User: The target is a SKP1-like protein from green plants: MSSATKITLKSFDGKAFEVDEAVAMQSHTIKYMIEDNCADNGIPIPNVSGKILAKVIEYCEKHVEAAAATDDKDLKAWDADFANVDQATLYDLLMAANYLDIKNLLDLTCQTVADMIKGKSPEEIRKIFNIKNDFTPEEEEEIKKENKWAFE
The starting design is a 66-residue minibinder: QKSKKKKAIEEAKKIFKEGPKDPNAKDLYYIMLQILRKAPKKKDPQGGQLVAILARILKILLEELR

Predicted structure:
């Protein structure tokens, strides 16, 4: 076992981040690559920009630090502030947390999105998720008929 | 992937039998159905990720509406 405890993570846009192994282990996706000895030349993280990867690392570093402490009140406030970001950043964090399998970050971002979409129209929700409504009028009518209880 | 789709629909139907009060639940359910019907075949992994994420968000919203 090497005395070095650093893991190199590489974003898709070419930025490299060195992190403690304990921080990298917050991601089950990265954990499995480390356990399979697939980390020697850096771990490429597809579809996650350097900007978003930096934020993911910040989250993981804070949570590793907090595990060594006993003060949960400050961590909840920190998480709320961390998730207070624009919609595009939130979406990117959510997708990154899902790919990297960081359960607590995924829970945080999913809860934040749930709070954000309360009271919004279908069009607004599609915008948040970057979803195109490409159903034909016939398909939409069939969905409404099949699920009449939901659309009344 | 298929199992997650069926679980999400069954959970939504179970909660909706009690008559959700928040109109957002109906809109979110409609969005989820649109995505599930367009859900990609095996070769598009982003479709599966999106379904799982929407199912989790739907669960959070439906539990808050109870």
């Amino acid at each position: 076992m090497s005395s070095a405890t650093k893991i190199t993570l590489k974003s898709f846009d070419g930025k490299a981040f060195e992190v403690d192994e304990a921080v990298a282990m917050q991601s089950h996706t990265i954990k499995y690559m480390i356990e399979d000895n697939c980390a020697d030349n850096g771990i490429p993280i597809p579809n996650v920009s350097g900007k978003i990867l930096a934020k993911v690392i910040e989250y993981c570093e804070k949570h590793v630090e907090a595990a060594a402490a006993t003060d949960d009140k400050d961590l909840k406030a920190w998480d709320a502030d961390f998730a207070n970001v624009d919609q595009a950043t939130l979406y990117d964090l959510l997708m990154a947390a899902n790919y990297l399998d960081i359960k607590n970050l995924l829970d945080l971002t999913c809860q934040t999105v749930a709070d954000m979409i309360k009271g919004k129209s279908p069009e607004e929700i599609r915008k948040i998720f970057n979803i195109k409504n490409d159903f034909t009028p016939e398909e939409e009518e069939e969905i409404k008929k099949e699920n009449k209880w939901a659309f009344e | 992937q298929k199992s997650k789709k069926k679980k999400a629909i069954e959970e939504a139907k179970k909660i909706f039998k009690e008559g959700p009060k928040d109109p957002n639940a109906k809109d979110l359910y409609y969005i989820m159905l649109q995505i599930l019907r367009k859900a990609p075949k095996k070769k598009d992994p982003q479709g599966g990720q999106l379904v799982a994420i929407l199912a989790r968000i739907l669960k959070i919203l439906l539990e808050e509406l109870r």
How does it sit on the target?

Model: The models find no reliable placement for it, so there are no starting contacts to describe. All structures and binding effects here are computed from modelled interfaces, not measured.

User: What do F16H, I53V and E64P do to this binder?

Model: Together they are predicted to impair binding, so the starting design remains the incumbent, the best so far. Neither version settles on the target, leaving no contacts to explain the result. Proline at 64 could disturb the end of helix 3, but its effect can't be separated from the changes in helix 1 and at 53.

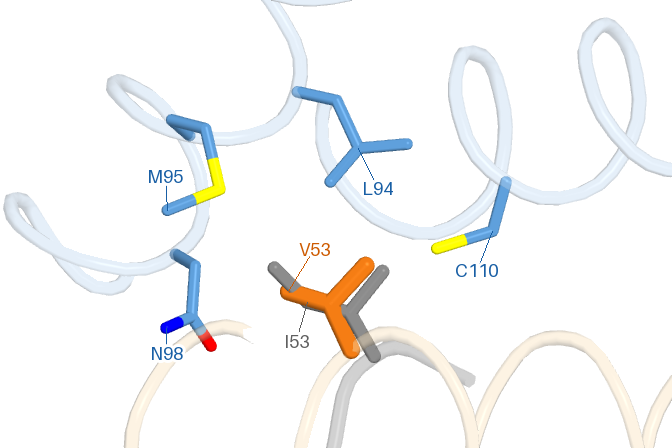
I53V near target L94, M95, N98 and C110, with the old side chain gray, the new one orange and target residues blue. Dashes in these pictures mark polar contacts in a single prediction; the discussion ignores those that don't recur across predictions.

User: What about N24F, Y30F and L54M?

Model: Predicted affinity rises, and this design becomes the incumbent. It now takes up a definite position. In helix 2, F24 lies against target I117, K118, G119 and I125, while F30 meets target E140, I143, K144 and F151. In helix 3, M54 rests on target F129. Losing the polar groups at 24 and 30 plausibly makes them easier to bury, though no single mutation can be credited.

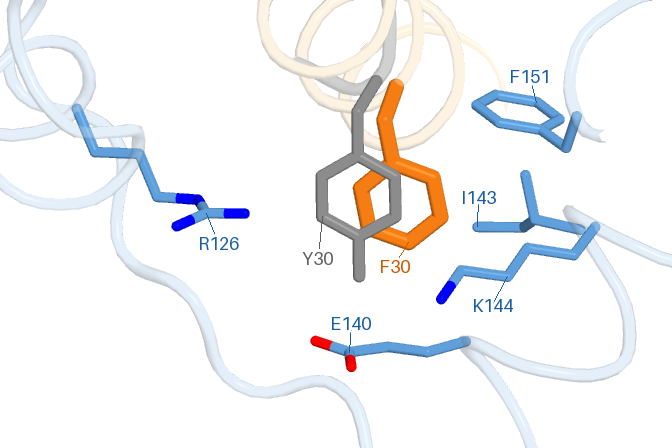
Y30F with target R126, E140, I143, K144 and F151.

User: And Y29F?

Model: This is expected to be a stronger binder, and it is carried forward. Both rings pack from helix 2 against target W149, A150 and F151, so the contacts don't explain the gain. Perhaps this nonpolar patch offers the tyrosine hydroxyl nothing in return for the water it gives up.

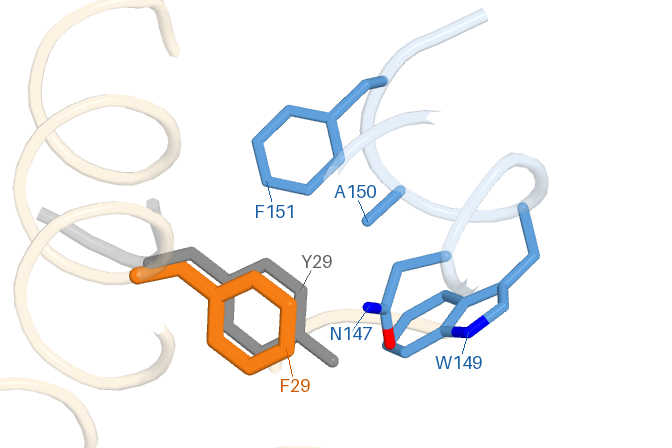
Y29F with target N147, W149, A150 and F151.

User: How does F16Y fare?

Model: It is predicted to improve binding and joins the incumbent. The helix 1 ring still lies on target W149 and A150, and its new hydroxyl hydrogen-bonds to the backbone of A150. Binder K26 also gains contact with target F151. Comparing positions 16 and 29 suggests that a hydroxyl is worthwhile where it has a partner.

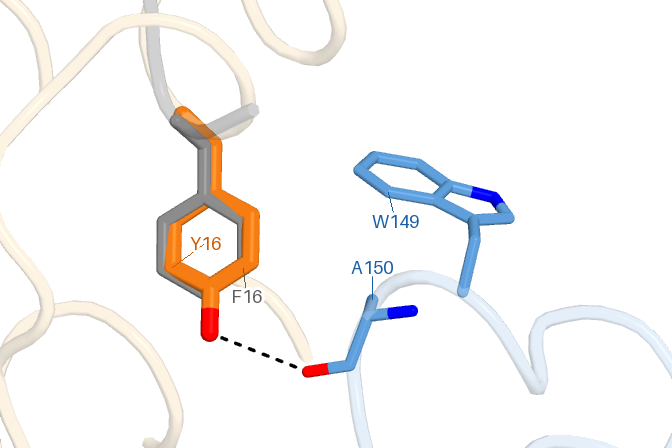
F16Y with target W149 and A150.

User: What happens with F30N, Q46F and A55Q?

Model: Predicted affinity falls sharply, and the incumbent stays. The binder no longer has a dependable placement. F30 gives up the ring that lies against target E140, I143, K144 and F151. In helix 3, the mutations replace Q46, which touches target M95, and A55, which has no lasting contact. The lost ring is a reasonable suspect, but this design doesn't isolate it.

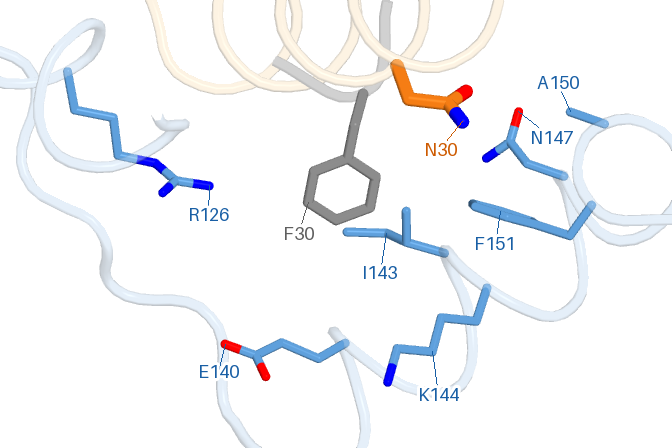
F30N with target R126, E140, I143, K144, N147, A150 and F151.

User: How about R37W, R56T and E64N?

Model: The combination is expected to hurt and is not kept. W37 in helix 2 still packs around target F135 and I143, but lacks arginine's salt bridges to target E142 and E146. In helix 3, T56 keeps target C110 while losing L106 and the salt bridge to D107. N64 only grazes target Q111, to which glutamate hydrogen-bonds. Binder Q34 and K38 lose hydrogen bonds too. These losses probably outweigh relief from the like charges of target K103 near R56 and target D115 near E64.

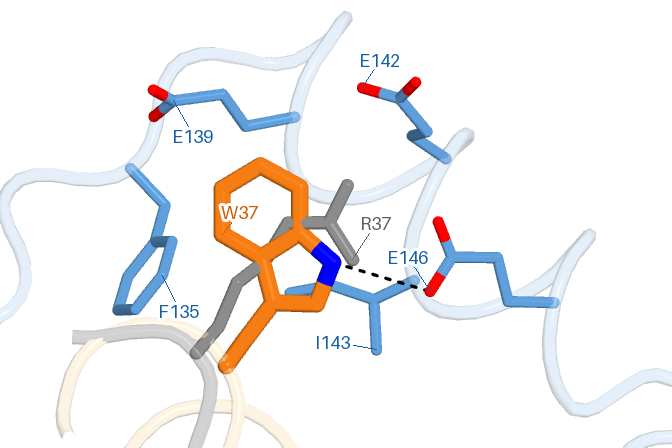
R37W with target F135, E139, E142, I143 and E146.

User: What does K21H do?

Model: It is expected to give a weaker binder, so K21 stays. This loop lysine has no consistent target contact, and histidine merely brushes target W149 and A150. The contacts offer no clear reason for the drop.

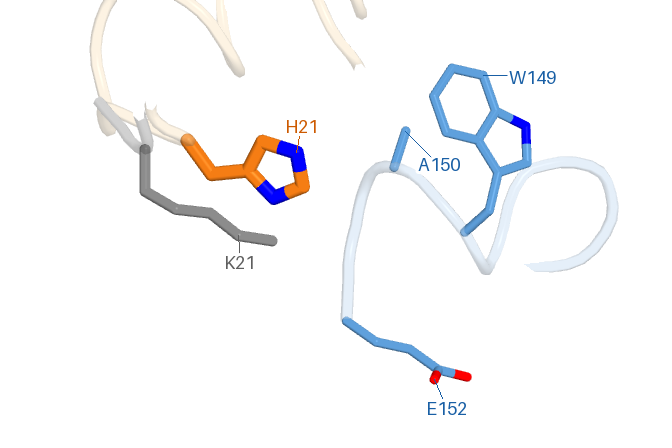
K21H with target W149, A150 and E152.

User: And L61R?

Model: Predicted affinity is about the same, and the incumbent stands. Leucine in helix 3 packs against target A114 and K118, whereas arginine only skims K118. Meanwhile, binder L28 makes firmer contact with target I125, which may offset the loss.

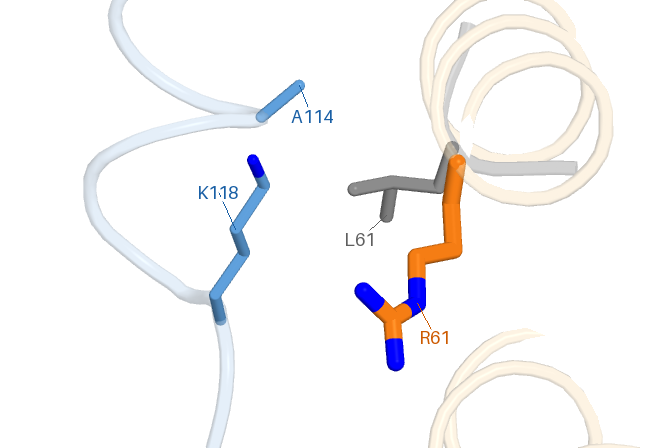
L61R with target A114 and K118.

User: What about Y16F, F29L and F30A together?

Model: They are predicted to impair binding severely and are dropped. F16 keeps target W149 but loses A150 and the hydrogen bond. L29 no longer reaches target F151, and A30 touches only F151. Binder K26 and L33 also lose packing, and Q34 loses its hydrogen bond to target N133. Stripping back this aromatic cluster appears to loosen its surroundings, though each mutation's share is unclear.

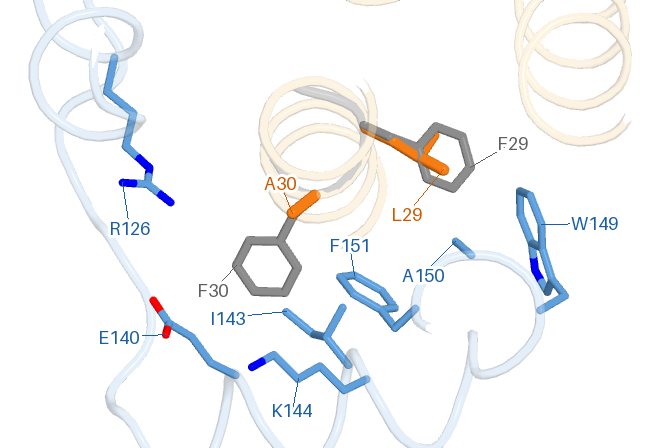
F30A and F29L with target R126, E140, I143, K144, W149, A150 and F151.

User: How does L28M do?

Model: It is expected to help, and it becomes part of the incumbent. Leucine in helix 2 scarcely reaches target I117 and I125, while methionine packs against both. Its longer, flexible side chain probably fits the gap better while remaining nonpolar.

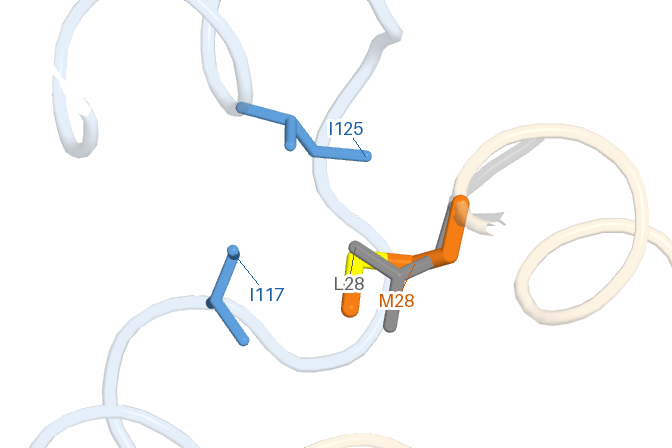
L28M with target I117 and I125.

User: And L50A?

Model: Predicted affinity falls, so leucine is retained. From helix 3, L50 covers target F129 and I131, and alanine holds no steady contact. Binder Q49 picks up packing on target M95, but that apparently can't replace the lost hydrophobic cover.

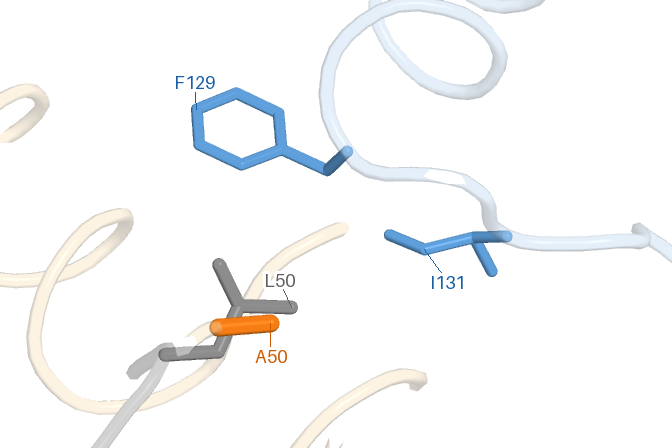
L50A with target F129 and I131.

User: What do K38R, I60P and E64D do?

Model: This design is expected to be a much weaker binder and is set aside. Its placement becomes uncertain. In the incumbent, K38 of helix 2 hydrogen-bonds to the backbone of target K132, forms a salt bridge with D134 and lies on F135. I60 packs on target C110, Q111 and A114, and E64 pairs with target Q111 and K118. Proline lacks the backbone hydrogen that a helix needs, so I60P may break helix 3, although the other mutations could contribute.

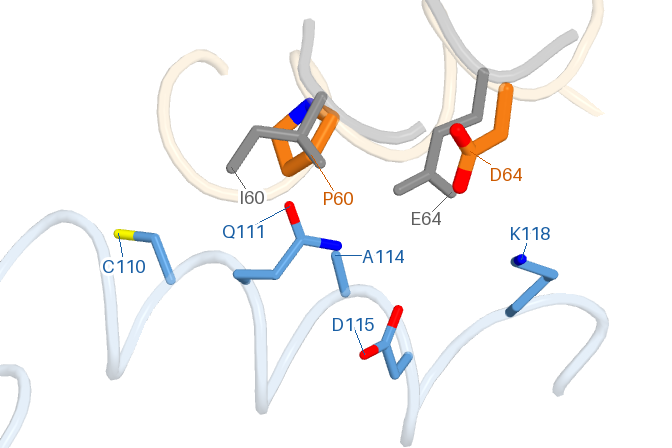
E64D and I60P, laid onto the earlier design's pose, with target C110, Q111, A114, D115 and K118.

User: What about Q49A, I53V and L61I?

Model: Predicted affinity rises, making this the incumbent. All are in helix 3. A49 keeps a light touch on target M95 and N98 but leaves Y99. V53 holds target L94 and N98 while releasing M95, and I61 meets target A114 and K118 as leucine does. Elsewhere, binder L50 gains target M95 and binder M28 gains target F129. Smaller side chains may let the helices settle closer. I53V also appears in an earlier design predicted to be weaker, and neither design reveals its own effect.

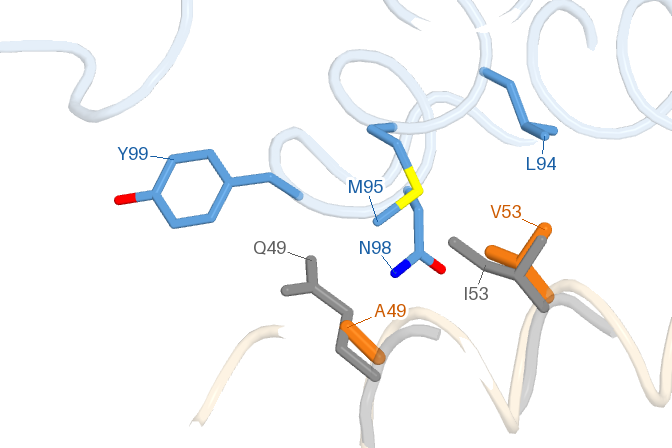
I53V and Q49A with target L94, M95, N98 and Y99.

User: How do K17R, P40K and Q46E fare?

Model: They leave predicted affinity essentially unchanged and are not adopted. R17 in helix 1 lies on target W149 as lysine does, loop position 40 stays free of steady contact, and position 46 still just brushes target N47. Other shifts may cancel out. For example, binder K41 gains a salt bridge to target E139 and M54 reaches target I131, while M28 loses target I125 and Q34 its hydrogen bond to target N133.

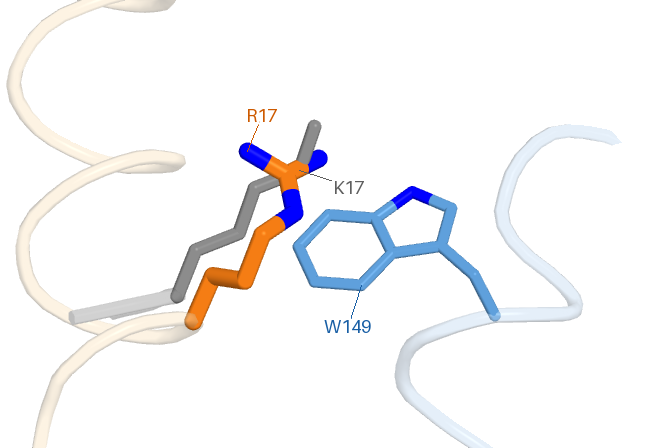
K17R with target W149, in the design also carrying P40K and Q46E.

User: And K17R alone?

Model: It is expected to neither help nor hurt appreciably, so K17 stays. Both long, positively charged side chains can lie along the ring of target W149, and they seem interchangeable here.

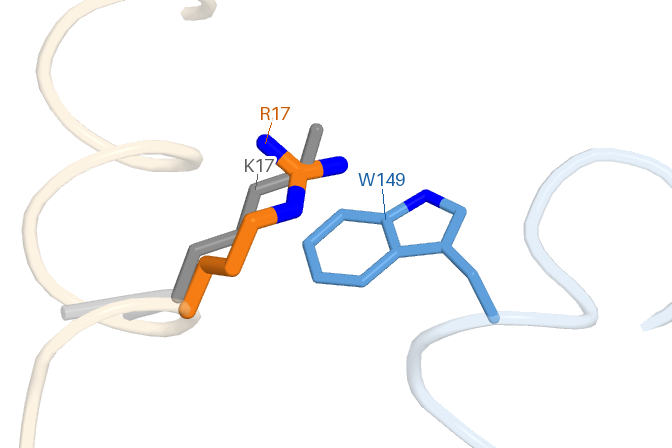
K17R with target W149.

User: What does F30N do alone?

Model: It is predicted to impair binding greatly, and the incumbent keeps F30. Asparagine retains target F151 but loses E140, I143 and K144. Binder K26, M28 and L33 lose contacts with target F151, I125 and I143, respectively, although M28 and I61 gain target I117. A small polar side chain apparently can't fill the ring's space, which fits the steep predicted drops in the earlier designs carrying N30 or A30.

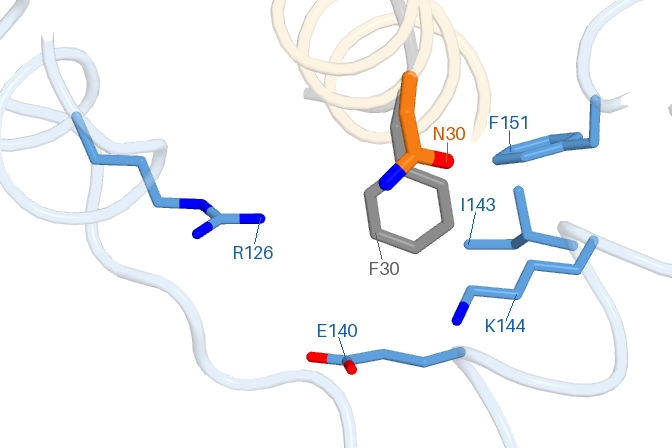
F30N with target R126, E140, I143, K144 and F151.

User: Which design is best overall?

Model: It is the incumbent, carrying F16Y, N24F, L28M, Y29F, Y30F, Q49A, I53V, L54M and L61I: QKSKKKKAIEEAKKIYKEGPKDPFAKDMFFIMLQILRKAPKKKDPQGGALVAVMARILKIILEELR
It is expected to be a far stronger binder than the starting design, and its modelled interface is well defined.

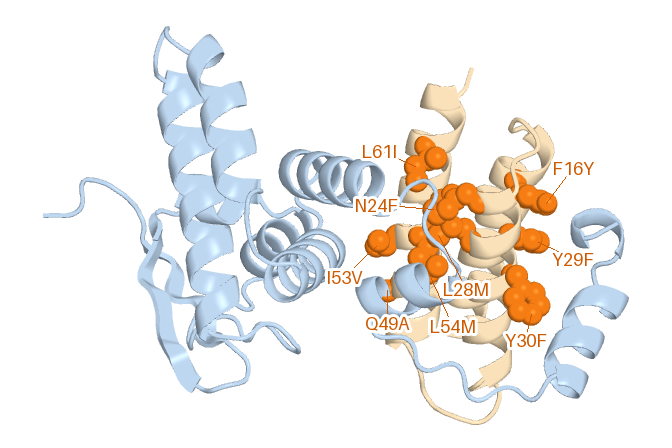
The whole final complex, with the target pale blue, the binder pale orange and side chains that differ from the start as orange spheres.

User: What does this target want from a binder?

Model: The predictions favor aromatic rings around target W149, A150 and F151. That means phenylalanine at binder position 30, which also covers target I143, phenylalanine at 29, and tyrosine at 16, where the hydroxyl finds a backbone partner.

They also favor nonpolar cover over target I117, I125, F129 and I131, with methionine at 28 and leucine at 50. F24 and M54 contribute there too, and V53, I57 and I60 extend the packing along helix 3, though none is assessed alone.

Around this core, the models pair binder R37 with target E142 and E146, K38 with D134, R56 with D107, and E64 with Q111 and K118. Binder Q34 hydrogen-bonds to target R126, N133 and E140. Evidence for keeping the charged residues comes only from combined mutations. Positions 17 and 61 tolerate arginine without predicted gain.

The predictions argue against a small side chain at 30 or 50, a hydroxyl at 29, histidine at 21 and, less directly, proline in helix 3.